# Nanobody substitutions at the interface with a Paracoccus ArsR family regulator

The target was an ArsR family transcriptional regulator from Paracoccus.

Target sequence: MPDHGSNQTRTLEVITAEHRALAILRALARSPSGRSNEEILGSWLGQLGMPSSRVTLRDTLDHLATRGLIAISQIQNLKVAEITRQGQEVGEGIVVTEGISRPGADCSY

Starting nanobody, numbered sequentially along the chain: QVQLQESGGGLVQAGGSLRLSCAASGSSVSSYSTTWYRQAPGKQREWVATMFSNGGTNYASSVEGRFTLSRDNAKNTVYLQMNSLKPEDTAVYYCNLFVDFRDYWGQGTQVTVSS

Folding the sequences together gives this model.
Amino acid sequence: MPDHGSNQTRTLEVITAEHRALAILRALARSPSGRSNEEILGSWLGQLGMPSSRVTLRDTLDHLATRGLIAISQIQNLKVAEITRQGQEVGEGIVVTEGISRPGADCSY
Amino acid sequence: QVQLQESGGGLVQAGGSLRLSCAASGSSVSSYSTTWYRQAPGKQREWVATMFSNGGTNYASSVEGRFTLSRDNAKNTVYLQMNSLKPEDTAVYYCNLFVDFRDYWGQGTQVTVSS
Repeated sequence: MPDHGSNQTRTLEVITAEHRALAILRALARSPSGRSNEEILGSWLGQLGMPSSRVTLRDTLDHLATRGLIAISQIQNLKVAEITRQGQEVGEGIVVTEGISRPGADCSY
Repeated sequence: QVQLQESGGGLVQAGGSLRLSCAASGSSVSSYSTTWYRQAPGKQREWVATMFSNGGTNYASSVEGRFTLSRDNAKNTVYLQMNSLKPEDTAVYYCNLFVDFRDYWGQGTQVTVSS
């Protein structure tokens, strides 16, 4: 019984994480300057039903940056993310990449 | 109310050039990101390029080096200069402005590149 619940929970967490990553890329690409900070992104994800802890959000941002999909800078203790061309291709669904959900034609976020 | 009007499409030979315009009213192109998309018959809409409010740009890899965005704030217009056109660039081109969590679209302009 616990194994089924644990397996289902991890599967749902993976699906949620893939959508969270996509939502970050799309929010950045639609921001006026292509940039946003972790507080704004965290609040936006919460509104979308995909909340994450500060640690999880920072891990997600670091992962996206390692893949060249965003650039991270820091102002004091605040991470700021900026969309890259590669990140925009993924966020727009042109490039499919592991760990990030592909947007449908009518993606709402 | 925000409205967008694309123009500048047409028929051109491969290797030729076209300049598309996206004229906005009801909102300033300098305050928001402006994006060009295209849709060929039987295909899904495809991102082409984005100009951010600060003037920064991103291009899809399929058009980078051939297409260039520019902006005239006095005319409230974003331009897409398309050089070295290929038959695969044939599509309806749409301009999009994202204002206050809403997408605004123009009606589109047809670009046809003959071989």

All structures and binding effects were computed rather than measured.

## CDR3 and the CDR2 region

Phe98→Met was predicted to render the binder far less potent at binding the target than the starting design. In CDR3, Phe98 had packed against target Arg30, whereas the methionine variant could not be placed reliably. A flexible chain may be a poor replacement for a flat ring beside arginine.

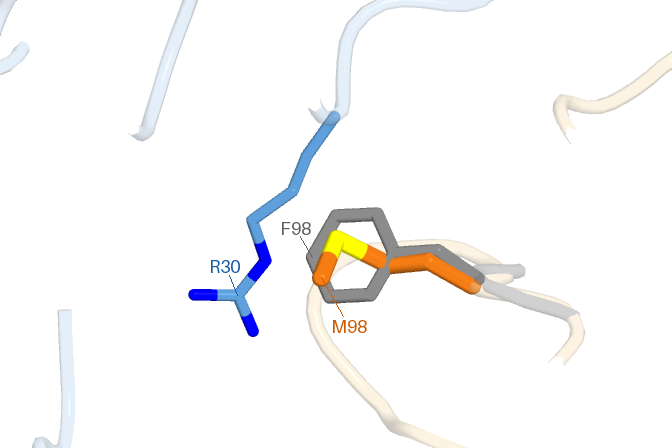
Phe98→Met overlaid on the earlier pose near target Arg30, with the old side chain gray, the new one orange and target residues blue. These views use one predicted model apiece and draw its polar contacts as dashes; the discussion ignores those that don't recur across predictions.

With Asn58→Phe in CDR2, predicted binding went down. Asn58 had rested against target Arg85 and hydrogen-bonded to Gln88. Phenylalanine covered target Ile83, Thr84, Arg85 and Gln88 but could not form that bond. The backbone of binder Tyr59 gained a hydrogen bond to Arg85, while binder Trp47 and the Ser61 backbone lost contact with target Glu89. The broader packing apparently did not offset these losses.

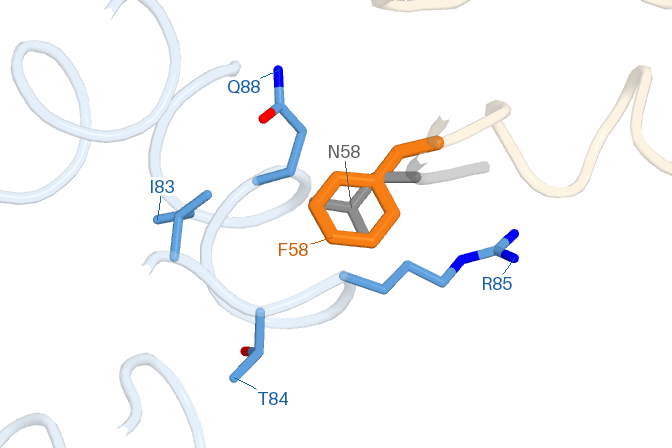
Asn58→Phe beside target Ile83, Thr84, Arg85 and Gln88.

Tyr32→Glu/Thr50→Gln left predicted binding about unchanged. Binder position 32, in CDR1, only grazed target Pro32 with either side chain. In CDR2, Gln50 preserved the threonine's hydrogen bond to target Gln88, packed against that residue and bonded to the Ala29 backbone. Binder Ser33 also gained a hydrogen bond to the target Pro32 backbone. The added contacts brought no net benefit, and the starting sequence remained the working design.

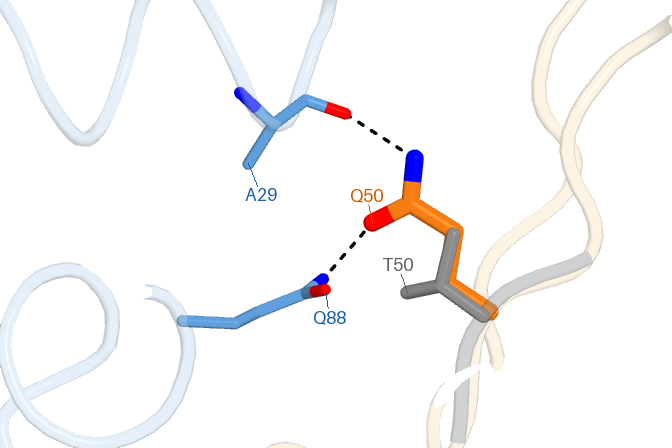
Thr50→Gln with target Ala29 and Gln88.

When Asn54→Met was made, modelled recognition of the target deteriorated sharply. This CDR2 asparagine had only brushed target Pro32 and Ser33, yet the variant had no dependable binding geometry. Such slight contacts did not explain the loss.

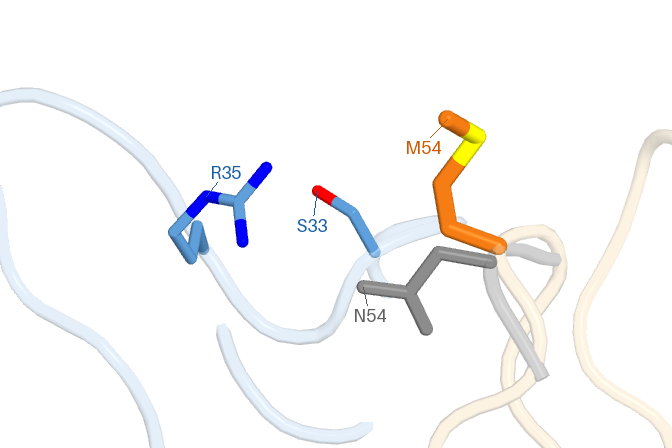
Asn54→Met overlaid on the earlier pose near target Ser33 and Arg35.

By the model's reckoning, the Asn58→Val variant was a much weaker binder than the working design. No reliable complex was obtained. Like phenylalanine, valine cannot hydrogen-bond to target Gln88 through its side chain, so both results suggested that position 58 benefits from a polar group.

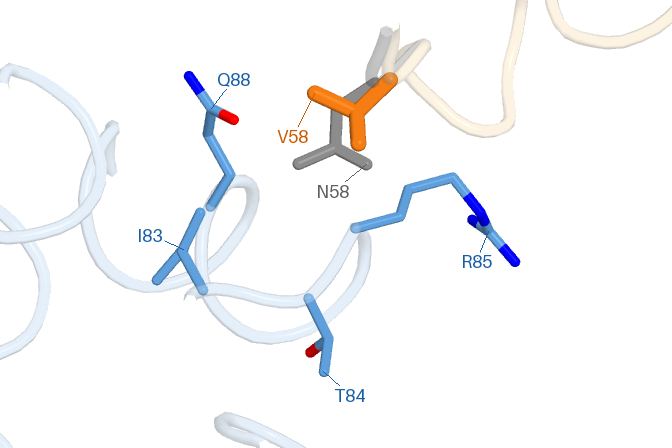
Asn58→Val overlaid on the earlier pose near target Ile83, Thr84, Arg85 and Gln88.

## The surface around target Arg30 and Pro32

The Phe98→Trp variant gained predicted affinity. Phenylalanine had packed against target Arg30 alone, while the larger indole also reached Ala27 and Trp44. Binder Ser33 acquired a hydrogen bond to the target Pro32 backbone as well. Wider coverage of this helical surface plausibly accounted for the gain, and the variant became the working design.

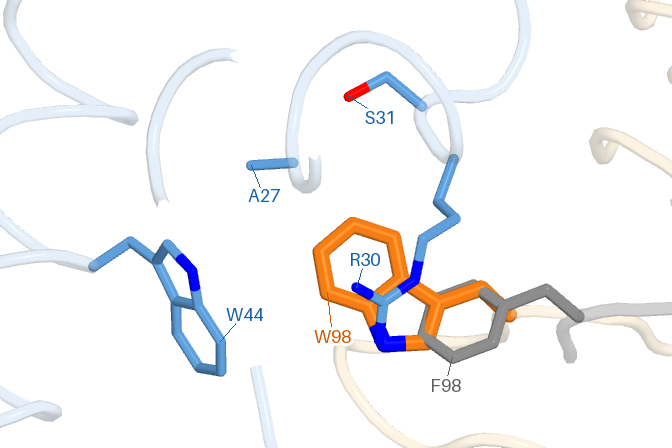
Phe98→Trp among target Ala27, Arg30, Ser31 and Trp44.

Phe52→Thr rendered the binder far less potent in the predictions. The CDR2 ring had lain across target Ala29, loop residues Ser33 and Gly34, and strand residue Ile83. With threonine, the binder's placement became uncertain, probably because a small polar side chain could not span this patch.

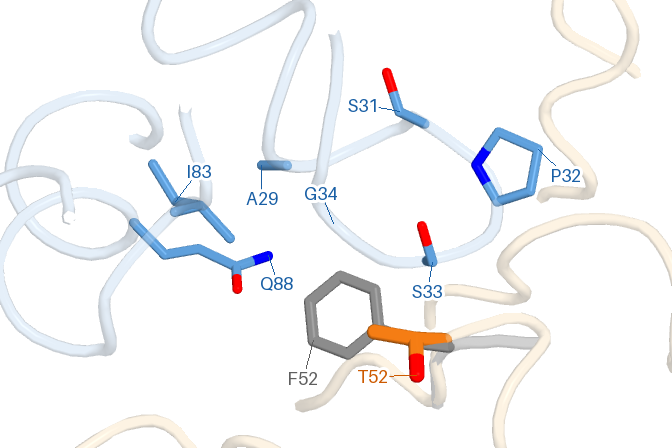
Phe52→Thr overlaid on the earlier pose near target Ala29, the Ser31–Gly34 loop, Ile83 and Gln88.

For Trp98→Tyr, computed binding fell far below that of the working design. The indole's packing against target Ala27, Arg30 and Trp44 gave way to an unresolved binding mode. Reduced ring size was an incomplete explanation, since the similar phenylalanine had supported a defined complex.

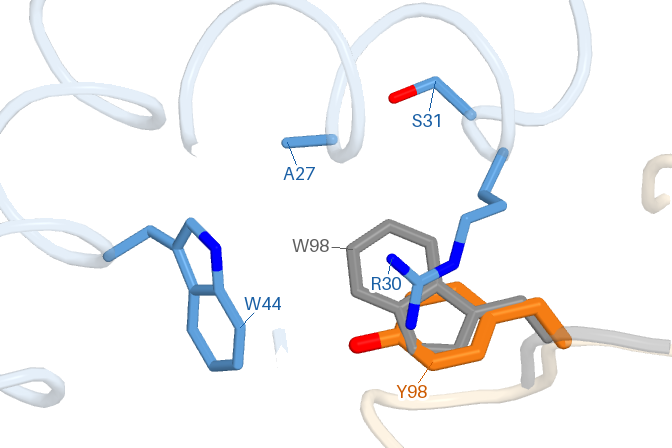
Trp98→Tyr overlaid on the earlier pose near target Ala27, Arg30, Ser31 and Trp44.

Ser33→Phe was expected to weaken binding greatly. In CDR1, binder Ser33 had sat against target Arg30 and hydrogen-bonded to the backbone of Ser31 and Pro32. The variant yielded no trustworthy arrangement. A position so close to the target backbone may have had no room for a ring.

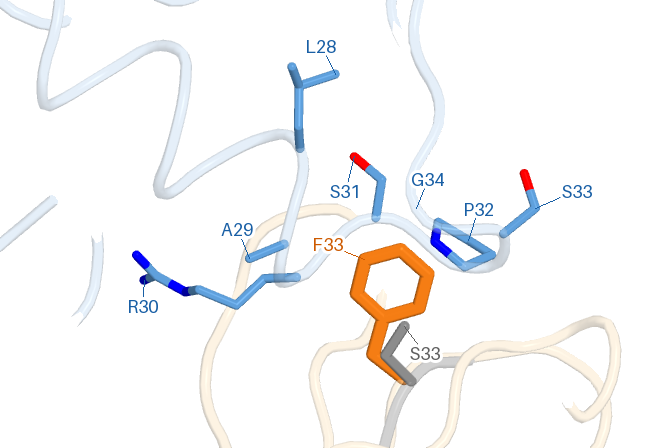
Binder Ser33→Phe overlaid on the earlier pose near target residues Leu28 through Gly34.

Once Ser33→Phe/Thr50→Tyr was introduced, predicted recognition deteriorated severely. Large rings replaced two small residues that had hydrogen-bonded to the target's Ser31–Pro32 backbone and Gln88, respectively, and the complex was poorly defined. Because Phe33 alone had a similar effect, the contribution of Tyr50 could not be judged.

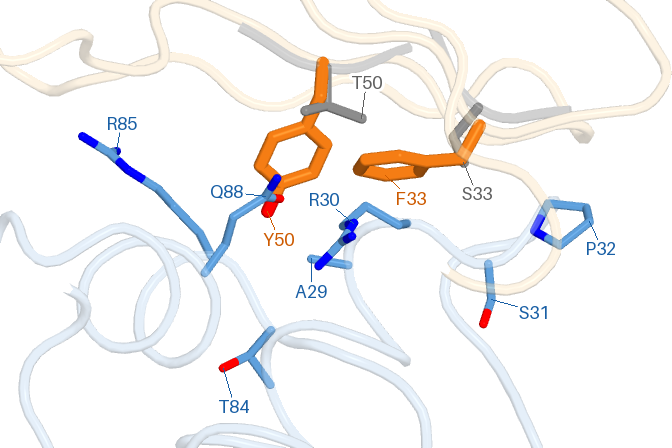
Ser33→Phe/Thr50→Tyr overlaid on the earlier pose near target Ala29 through Pro32, Thr84, Arg85 and Gln88.

The model rated the Tyr32→Phe/Phe52→Tyr variant a far weaker binder than the working design. The pair removed a hydroxyl from a ring that scarcely met target Pro32 and added one to the ring covering Ala29, Ser33, Gly34 and Ile83. No convincing complex emerged. Burying a hydroxyl at position 52 could have been costly, but neither substitution was tested alone.

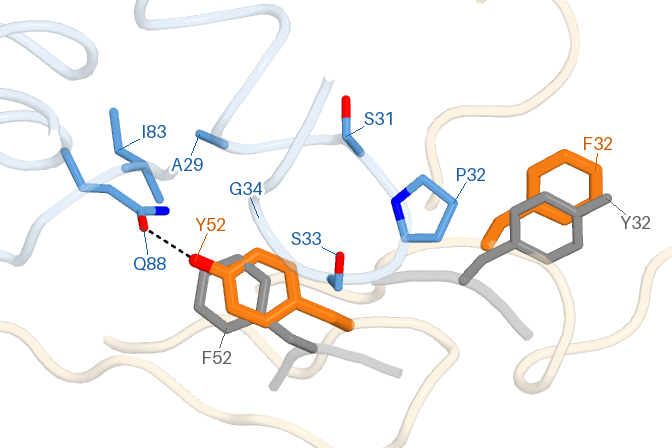
Tyr32→Phe/Phe52→Tyr with target Ala29, the Ser31–Gly34 loop, Ile83 and Gln88.

The Phe52→Leu variant lost much of its predicted affinity. Leucine kept the position hydrophobic, yet the binder no longer settled into a clear orientation. The patch between target Ala29 and Ile83 therefore seemed to require the reach or flat shape of phenylalanine as well as its nonpolar character.

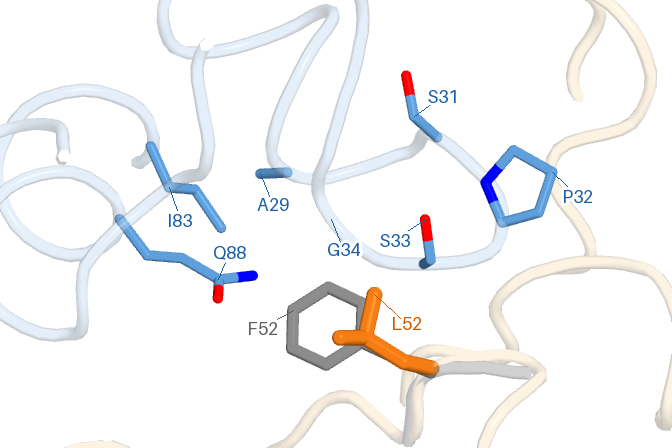
Phe52→Leu overlaid on the earlier pose near target Ala29, the Ser31–Gly34 loop, Ile83 and Gln88.

Trp98→Asp was computed to make the binder much less potent. Aspartate could in principle pair with target Arg30, but no reliable complex formed in the model. It offered little surface to replace the indole's packing against Ala27, Arg30 and Trp44, and binder Asp103 already supplied a partner for the arginine's charge.

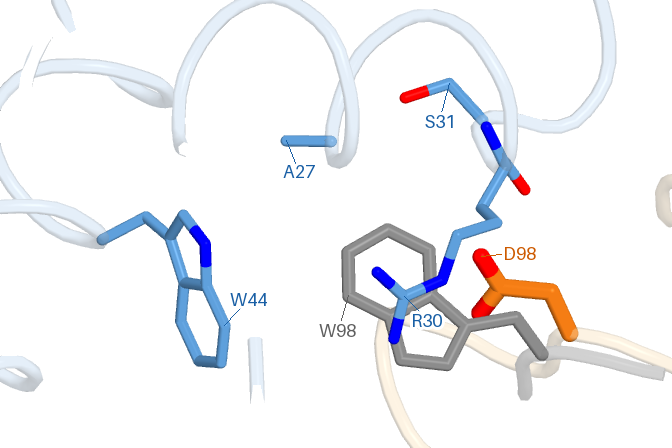
Trp98→Asp overlaid on the earlier pose near target Ala27, Arg30, Ser31 and Trp44.

With Ser33→Ala, predicted binding went up. The serine's hydrogen bonds to the target Ser31 and Pro32 backbone disappeared, and alanine made only light contact with Ala29 through Pro32. The contacts alone did not explain the gain. Together with the phenylalanine result, it suggested that small size mattered more here than hydrogen bonding. Ala33 joined Trp98 in the working design.

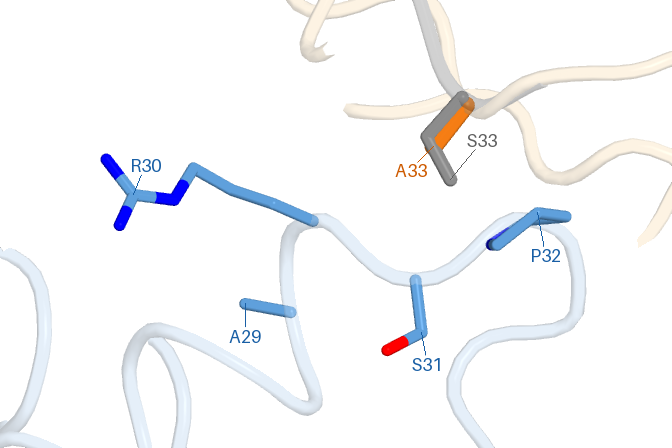
Binder Ser33→Ala beside target Ala29, Arg30, Ser31 and Pro32.

Phe52→Val was predicted to weaken binding substantially. In the new working design, Phe52 contacted target Pro32 in addition to Ala29, Ser33, Gly34 and Ile83. The valine variant lacked a credible placement, consistent with the threonine and leucine results: smaller, nonaromatic side chains appeared unable to fill this site.

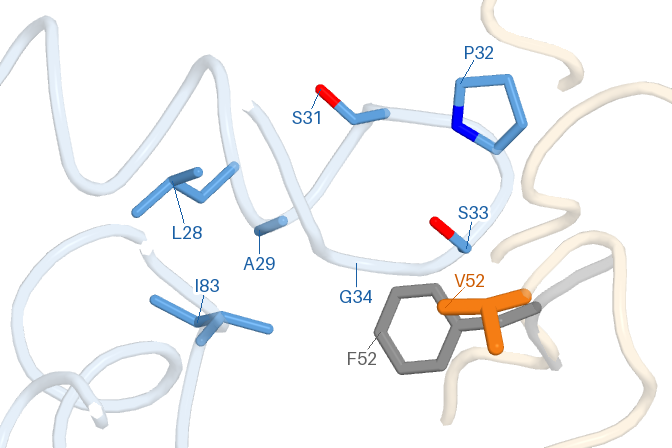
Phe52→Val overlaid on the earlier pose near target Leu28, Ala29, the Ser31–Gly34 loop and Ile83.

## Contacts from CDR1, CDR2 and CDR3

When Trp98→Tyr was made in the Ala33 background, modelled recognition deteriorated sharply. Tryptophan had again been packing against target Ala27, Arg30 and Trp44, and tyrosine again left the binding mode uncertain. Alanine at binder position 33 was thus not enough to accommodate the substitution.

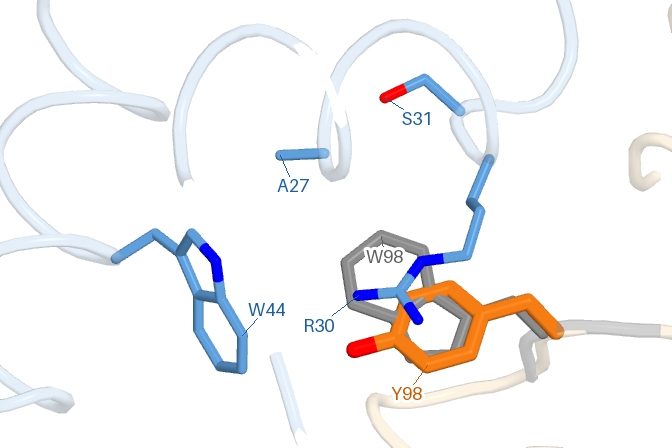
Trp98→Tyr overlaid on the earlier pose beside target Ala27, Arg30, Ser31 and Trp44.

According to the model, the Tyr32→Leu variant was a much weaker binder than the working design. Binder Tyr32 had made only glancing contact with target Pro32, yet the variant could not be positioned with confidence. The contacts offered no explanation, and a strict need for a ring seemed unlikely because glutamate had been tolerated alongside Gln50.

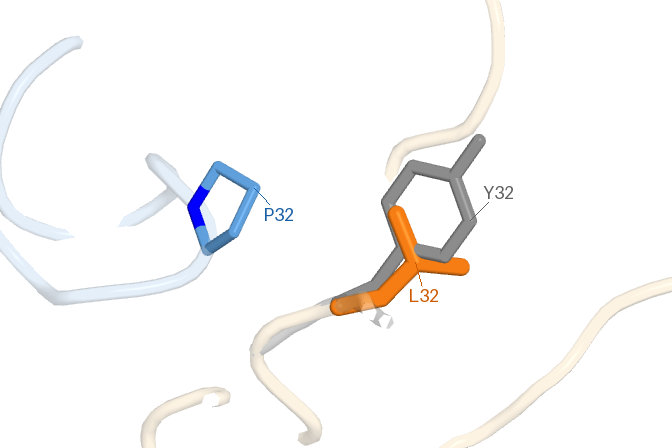
Binder Tyr32→Leu overlaid on the earlier pose near target Pro32.

The Asp103→Gln variant suffered a large loss of predicted affinity. In CDR3, Asp103 had formed a salt bridge with target Arg30. Glutamine is polar but uncharged, and the variant gave no well-defined complex, suggesting that the charge pairing helped anchor the loop.

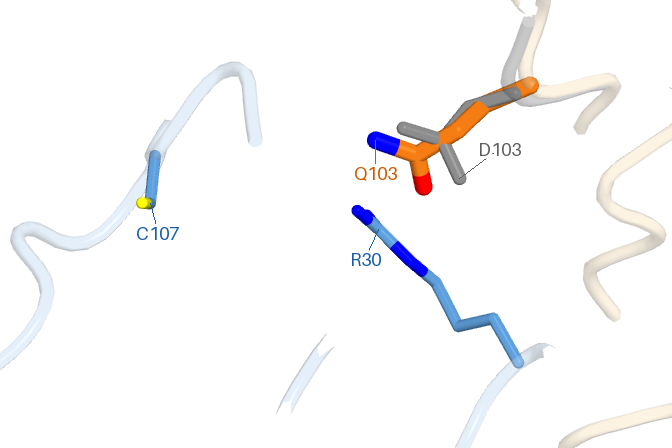
Asp103→Gln overlaid on the earlier pose near target Arg30 and Cys107.

Asn54→Asp/Trp98→Tyr rendered the binder more potent in the predictions. Neither asparagine nor aspartate at position 54 held a persistent target contact, and Tyr98 packed against target Arg30 without reaching Ala27 or Trp44. The contacts therefore did not explain the gain. Tyr98 alone had fared very poorly in the same background, so Asp54 made the difference between those two variants, perhaps through loop conformation or longer-range electrostatics. Asp54 was not tested with Trp98, and both substitutions were carried forward together.

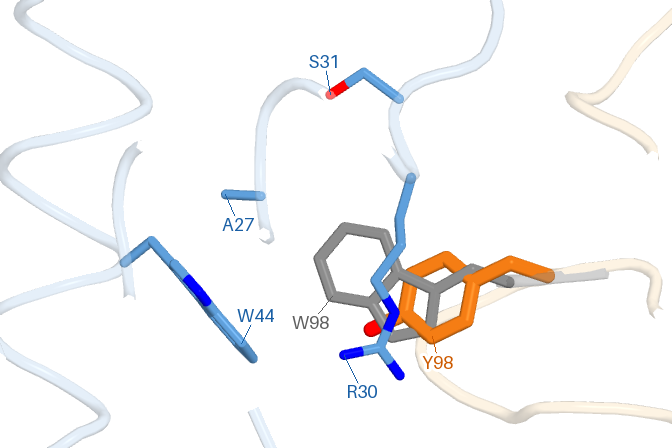
Trp98→Tyr with target Ala27, Arg30, Ser31 and Trp44.

## The resulting interface

The best design overall carried Ser33→Ala/Asn54→Asp/Trp98→Tyr. It was predicted to bind far better than the starting nanobody, with a confidently modelled interface.

Final sequence: QVQLQESGGGLVQAGGSLRLSCAASGSSVSSYATTWYRQAPGKQREWVATMFSDGGTNYASSVEGRFTLSRDNAKNTVYLQMNSLKPEDTAVYYCNLYVDFRDYWGQGTQVTVSS

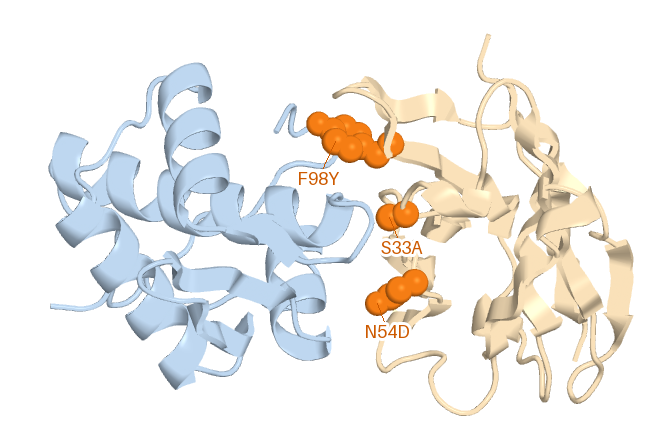
The whole final complex, with the target pale blue, the binder pale orange and side chains that differ from the start as orange spheres.

Around target Arg30, the predictions favored an aromatic ring at binder position 98 and a negative charge at Asp103. Tryptophan improved on phenylalanine, whereas tyrosine was favorable only together with Asp54.

Along the target's Pro32 loop, they favored Phe52, which spanned from Ala29 to Ile83, and a small residue at binder position 33, preferably alanine. Near target Gln88, they favored hydrogen-bonding side chains such as Thr50 and Asn58.

The remaining contacts were never varied, so their importance could only be inferred. Binder Trp47 packed against target Gln88, Glu89, Glu92 and Ile94, and Phe101 against Trp44. Binder Tyr37 and Ser61 hydrogen-bonded to target Glu92 and Glu89, respectively, and Glu64 paired with Arg85. Binder Arg45 and Ser53 bonded to the target backbone at Ala105 and Pro32.

The predictions disfavored smaller side chains at binder position 52, a bulky ring at 33, nonpolar residues at 58, methionine or aspartate at 98, and loss of the charge at 103. They also disfavored Leu32 and Met54, indicating that binder positions with little direct contact could not be assumed free to vary.